User: The target is a TIGR02391 family protein from Eubacteriales.

Target sequence: MREDYYDAVFEAAKGLAERVRQITGLSSDGGELFQKAFAKGDPYLFFNSMQTDSEKSEFTGVKELLEAIFHLARNPAAHTPKINWRVEETKALDILTLISFAHKYLDECHRMPNK

Starting nanobody, numbered sequentially like the target: QVQLQESGGGLVQAGGSLRLSCAASGSSLRLAAMGWYRQAPGKEREFVAGINYPGDTNYADSVKGRFTISRDNAKNTVYLQMNSLKPEDTAVYYCAVSKRGYFYPGAPPRGIVDYWGQGTQVTVSS

The two are predicted to dock like this:
Amino acid sequence: MREDYYDAVFEAAKGLAERVRQITGLSSDGGELFQKAFAKGDPYLFFNSMQTDSEKSEFTGVKELLEAIFHLARNPAAHTPKINWRVEETKALDILTLISFAHKYLDECHRMPNK
Amino acid sequence: QVQLQESGGGLVQAGGSLRLSCAASGSSLRLAAMGWYRQAPGKEREFVAGINYPGDTNYADSVKGRFTISRDNAKNTVYLQMNSLKPEDTAVYYCAVSKRGYFYPGAPPRGIVDYWGQGTQVTVSS
Repeated sequence: MREDYYDAVFEAAKGLAERVRQITGLSSDGGELFQKAFAKGDPYLFFNSMQTDSEKSEFTGVKELLEAIFHLARNPAAHTPKINWRVEETKALDILTLISFAHKYLDECHRMPNK
Repeated sequence: QVQLQESGGGLVQAGGSLRLSCAASGSSLRLAAMGWYRQAPGKEREFVAGINYPGDTNYADSVKGRFTISRDNAKNTVYLQMNSLKPEDTAVYYCAVSKRGYFYPGAPPRGIVDYWGQGTQVTVSS
């Protein structure tokens, strides 16, 4: 049961990154992917006009959300022995909800023209 | 080891309704994305509808407002309620599961879908 939740989080995070690659055409992974996709002044995608301070803050916030999700989901699988790391059911479900929330922003994303 | 069985397809007149069901066995899919694709003769398989953890739904533009996807986690089953059917909806409808993906409008079948059902024919006569 607990390992099913851990695997679900890890797989869902990989799917989130795959979707960003699919939107942008980028081939990088992890933090490099999100940094390139949401690059200030030269992004590969957009979901708002980035004309107001609120829109710019939201754009940056989604980039930071993706980075945080990736760190949360990756640590249990990549670096922590199972004995020393545990993902409780409640925490795993909350992370999966954050991943779904991030996907809602990606639903509104379009590939930047000329990229 | 996931097996998907669709049911509920058939022949219906334009303007009619059908309800498709897809029962999954072999694994719990509560945390997975589940959805429906369709394939008309001579065309590529295309996304129709998806339901994602914890309950978010997405639809192809061509079916939005007419089709409703829902899920019963206790029965490990996903449903597609199809109303106001048109001849253009005629296709084989496939149940789809993704353990790592998220079903969104236009989601390609390759690289996202981990398990497919066998398909159920829906035919809408004019």

All structures and binding effects discussed here are computed, not measured.

Round 1 is L31F in the binder's CDR1, where leucine rests against target Y5, A8 and L96. What happens?

Model: The change is predicted to be tolerated, without a gain. F31 keeps those partners and reaches target L93, so this hydrophobic patch apparently has room for a ring. The starting design remains the current lead.

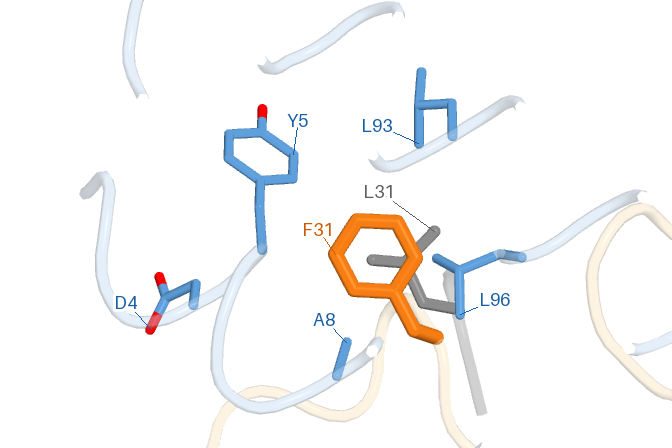
L31F near target Y5, A8, L93 and L96, with the old side chain gray, the new one orange and target residues blue. These views use one predicted model apiece and draw its polar contacts as dashes; the text follows the consensus of the predictions, so the two can differ.

User: Round 2 is Y102L in CDR3. The tyrosine lies against target S100 and H103.

Model: The predicted effect is negative. L102 retains only H103, and binder Y53 loses its backbone hydrogen bond to target S100. Leucine probably covers this helical surface less well than a flat ring.

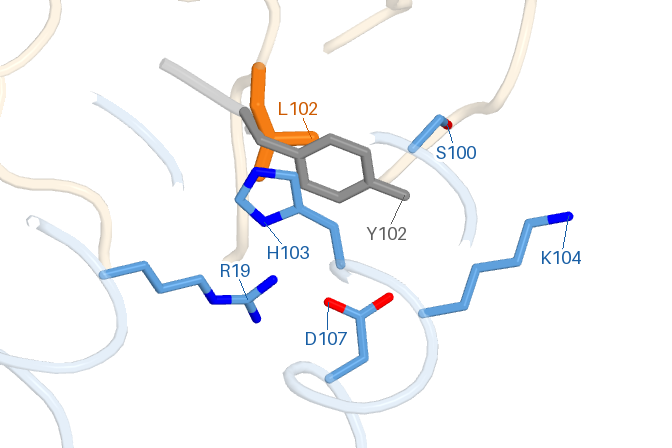
Y102L beside target S100 and H103.

User: Round 3 combines Y53E in CDR2 with P108E in CDR3. Y53 touches target L93 and L96 and has that bond to S100, while P108 grazes Q22.

Model: The pair ranks far worse, and no reliable binding arrangement emerges. A carboxylate beside leucines could be costly, though either change may be responsible.

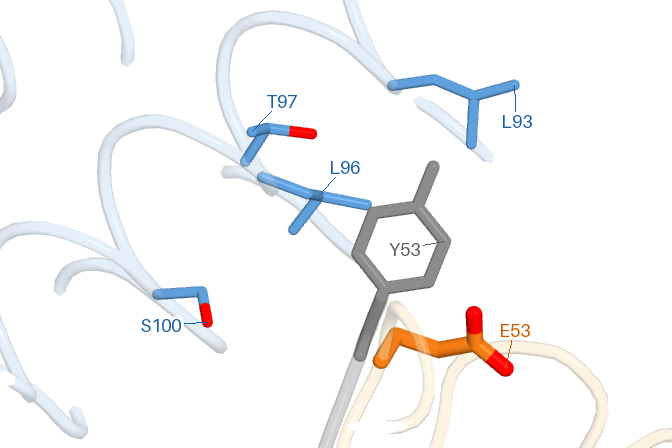
Y53E near target L93, L96 and S100.

User: What about Y53R in round 4, replacing that same ring beside the target's leucines?

Model: It is predicted to diminish binding. R53 still meets L96 but loses L93 and the S100 bond, despite a new hydrogen bond from binder Y102 to target K104. A flexible, charged side chain seems a poor substitute here.

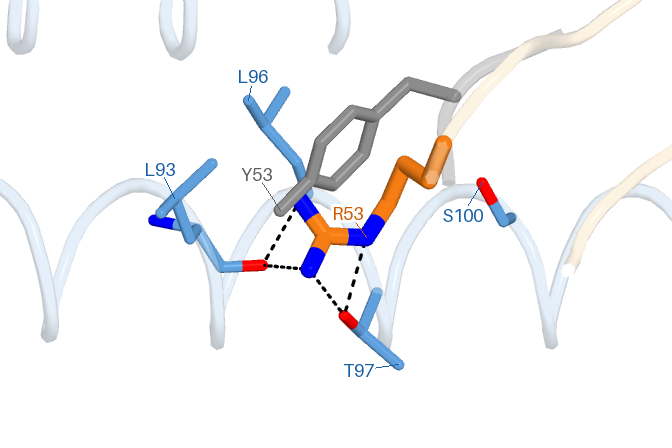
Y53R near target L93, L96 and S100.

User: Round 5 pairs D56S in CDR2 with Y104F in CDR3. D56 forms a salt bridge with target K104, and Y104 leans on R19 and hydrogen bonds to Q22.

Model: Predicted binding is essentially unchanged, so the current lead stays. S56 only brushes target S100, while F104 holds on to R19. Both the salt bridge and the tyrosine hydroxyl look dispensable.

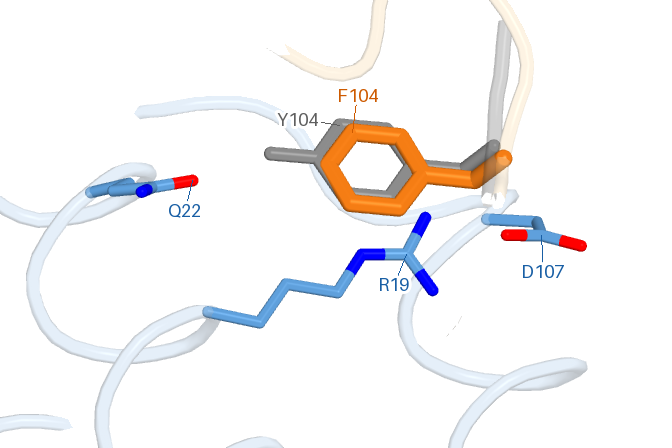
Y104F beside target R19 and Q22.

User: Round 6 brings Y53N and Y102F, altering the tyrosines on target L93 and L96 and on S100 and H103, respectively.

Model: Together they are predicted to be damaging. F102 adds target I99 and binder P54 meets T97, but N53 hardly reaches the leucines. Lost hydrophobic cover is a plausible cause, though F102 may contribute.

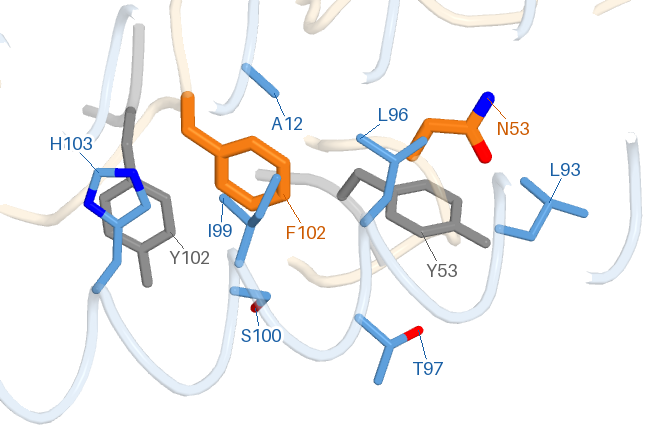
Y53N and Y102F near target L93, L96, I99, S100 and H103.

User: Round 7 joins N58T in CDR2 to Y102F. N58 skims target D107, and Y102 sits on S100 and H103.

Model: This ranks worse. T58 has no consistent partner, while F102 extends to target A12 and I99, and binder R100 gains a backbone hydrogen bond with A12. These contacts don't explain the decline.

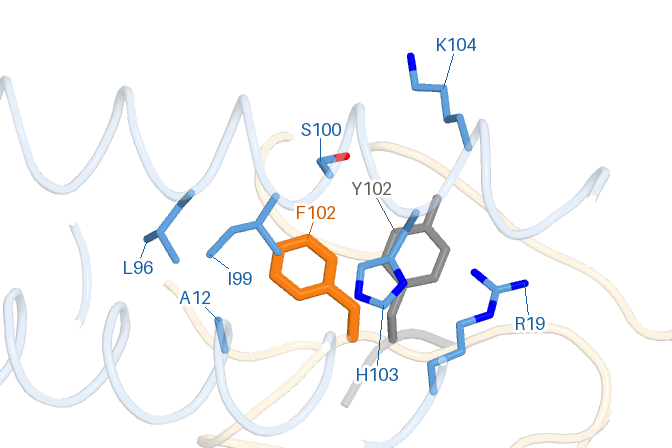
Y102F near target A12, I99, S100 and H103.

User: Round 8 is R100H with Y102T, both in CDR3. Binder R100 forms salt bridges with target E11 and E18, close to the like-charged K14, and Y102 covers S100 and H103.

Model: The predicted effect is strongly negative, leaving the binder's placement uncertain. Giving up the charge pairs and the tyrosine ring together may remove too much support.

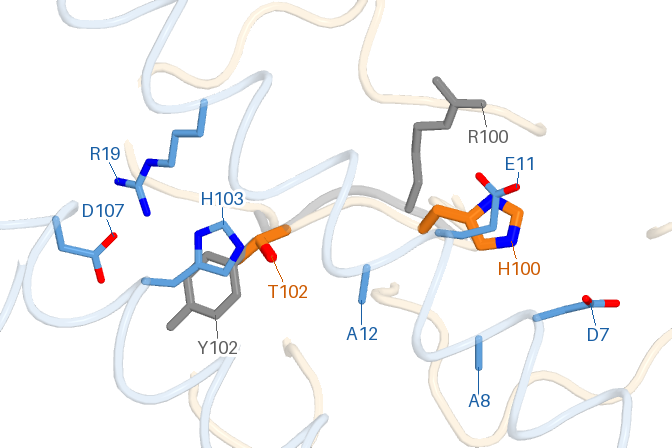
R100H and Y102T overlaid on the earlier design's pose, near target E11, R19 and H103.

User: In round 9, Y53H replaces the tyrosine on the target's leucines, and R100D the arginine paired with its glutamates. How does that fare?

Model: It is predicted to diminish binding sharply, and the complex cannot be modelled with confidence. D100 would bring negative charge toward target E11 and E18, suggesting repulsion, but the more polar H53 could also hurt.

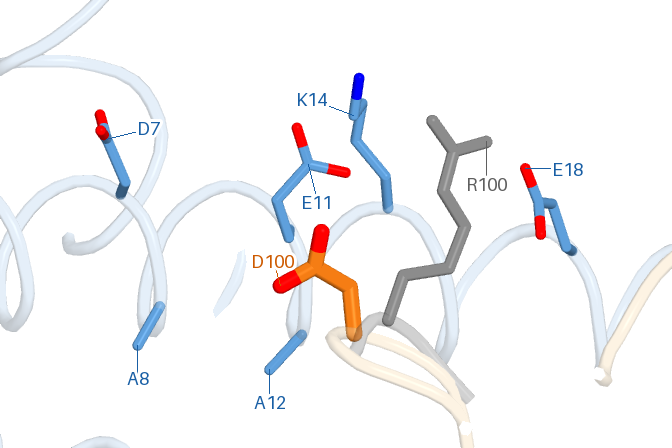
R100D overlaid on the earlier design's pose, near target E11, K14 and E18.

User: Round 10 is Y102L plus Y104L. These rings contact target S100 and H103, and R19 and Q22, respectively.

Model: The design ranks far worse and has no dependable placement. The drop exceeds that for Y102L alone, which suggests that a ring at binder position 104 matters too.

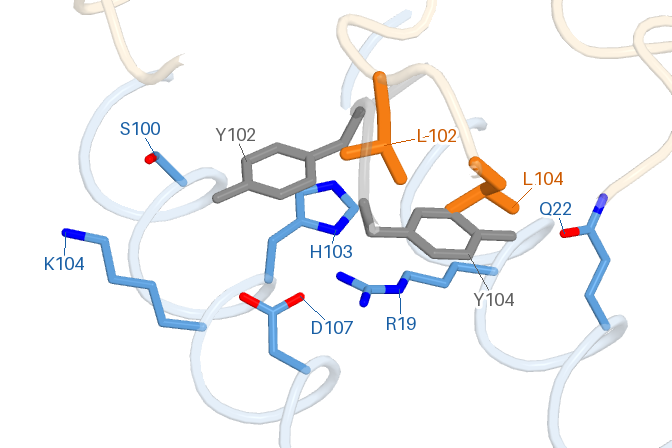
Y102L and Y104L near target R19, Q22, S100 and H103.

User: Round 11 combines L31H and Y53L. L31 touches target Y5, A8 and L96, and Y53 shares L96 while also meeting L93 and S100.

Model: The combination is predicted to be damaging, with an uncertain binding geometry. Histidine may be too polar for this patch, or leucine too short to replace tyrosine.

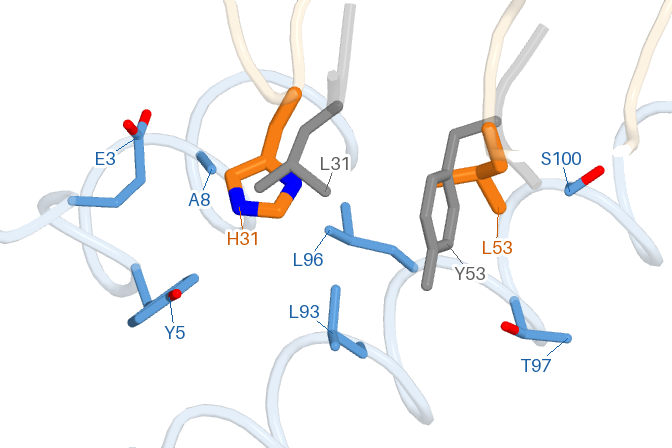
L31H and Y53L near target Y5, A8, L93 and L96.

User: Round 12 is P108N, at the CDR3 proline that grazes target Q22.

Model: This is predicted to boost binding and becomes the current lead. N108 itself still only grazes Q22. Elsewhere, binder N52 and D56 gain hydrogen bonds to target S100, and K99 meets E11. Binder Y53 lets go of L96 and S100, and R100 no longer rests on E11. Removing proline's backbone constraint may let the loop settle differently.

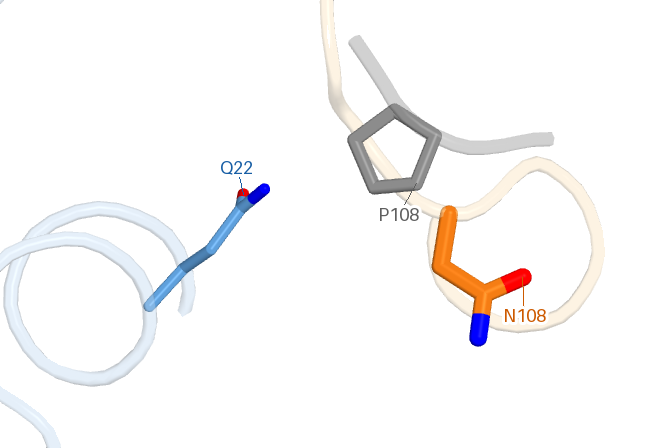
P108N beside target Q22.

User: Round 13 adds L31F and Y102F. In the current lead, L31 contacts target Y5, A8, L93 and L96, while Y102 touches H103 and hydrogen bonds to D107.

Model: The predicted effect is negative, so both are dropped. F31 finds no new partner, and F102 keeps only H103. Phenylalanine lacks the hydroxyl to bond with D107, a possible cause, although the changes are not separated.

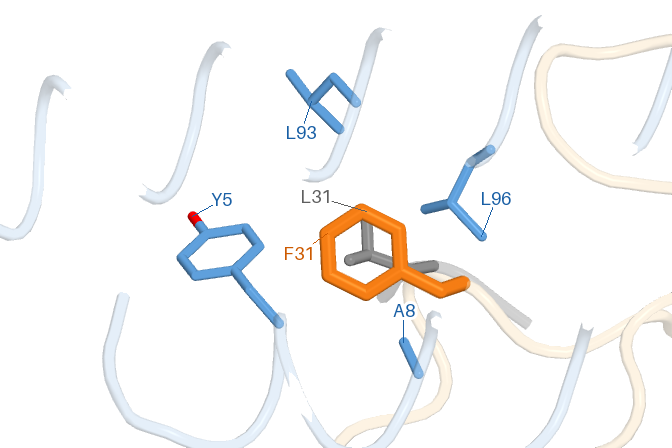
L31F near target Y5, A8, L93 and L96.

User: Round 14 pairs R100G with Y104W. Binder R100 now lies on target G15 and pairs with E18, while Y104 leans on R19 and bonds to Q22.

Model: The pair is predicted to be advantageous and joins P108N in the current lead. G100 makes only faint contact, but binder K99 forms a salt bridge with target E11. W104 lies against R19 and Q22, and N108 gains a backbone hydrogen bond to Q22. Binder Y53 shifts from L93 to L96, and L31 leaves L93. Glycine may ease the loop's fit while tryptophan offers a broader face, but neither can be credited alone.

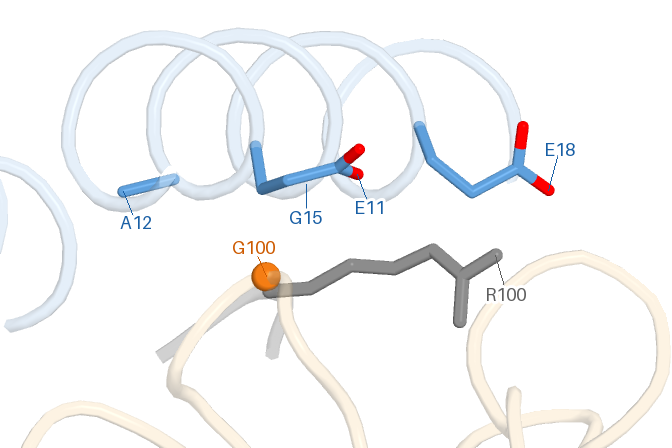
R100G near target E11, A12, G15 and E18.

User: Round 15 combines L31F and D56E. L31 rests on target Y5, A8 and L96, and D56 pairs with K104.

Model: It ranks better, and both changes enter the current lead. F31 adds target L93, and binder Y102 gains contact and a hydrogen bond with S100. Less favorably, E56 loses the salt bridge and sits near the like-charged D107, and W104 slips off Q22. Fuller hydrophobic coverage may outweigh these costs, though L31F alone is neutral in round 1.

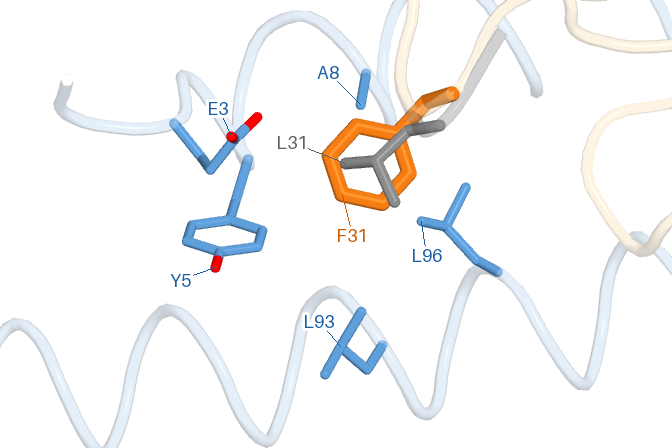
L31F near target E3, Y5, A8, L93 and L96.

User: Round 16 is Y53L, where the tyrosine now rests on target L96.

Model: The change is predicted to diminish binding and is not kept. L53 scarcely reaches L96 or S100, and binder Y102 loses its hold on target S100. Hydrophobicity alone seems insufficient without the ring's reach.

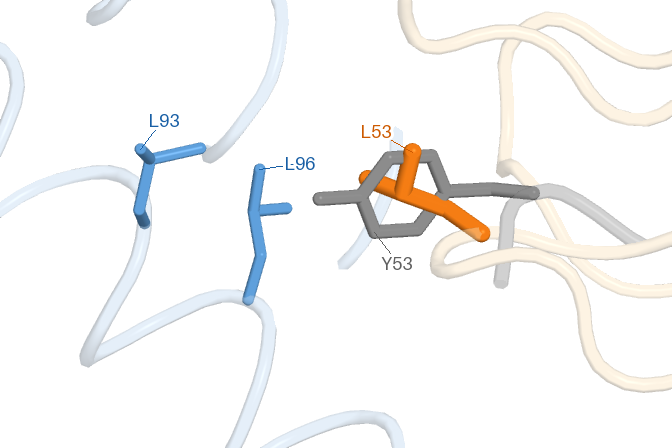
Y53L near target L93 and L96.

User: Which design is best overall, and what does this target want?

Model: The round 15 design, carrying L31F, D56E, R100G, Y104W and P108N, ranks far better than the start and has a confidently predicted interface.

Final sequence: QVQLQESGGGLVQAGGSLRLSCAASGSSLRFAAMGWYRQAPGKEREFVAGINYPGETNYADSVKGRFTISRDNAKNTVYLQMNSLKPEDTAVYYCAVSKGGYFWPGANPRGIVDYWGQGTQVTVSS

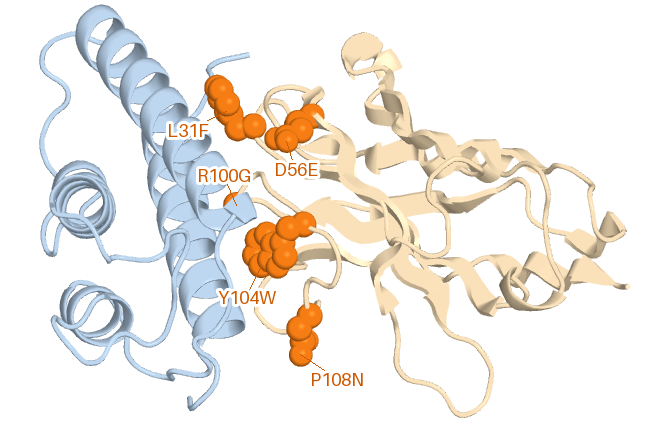
The final complex, with the target pale blue, the binder pale orange and side chains that differ from the start as orange spheres.

The predictions favor hydrophobic cover on the target's helices: phenylalanine or leucine at binder 31 over Y5, A8, L93 and L96, and tyrosine at 53 against L96. In CDR3 they favor tyrosine at 102 against target S100 and H103, and an aromatic ring at 104 against R19, with tryptophan in the best design.

Polar contacts surround these. Binder S28 and R30 hydrogen bond to target E3 and Y5, K99 pairs with E11, and N108 and R110 make backbone hydrogen bonds to Q22. Asparagine is favored over proline at binder 108, and glycine suits 100 at least alongside W104, while the salt bridge from 56 appears optional.

The predictions argue against replacing binder Y53 or Y102, since every variant doing so ranks worse, even with phenylalanine at 102. With less certainty, because the changes come in pairs, they also disfavor histidine at 31, leucine at 104, and histidine or aspartate at 100 near the target's glutamates.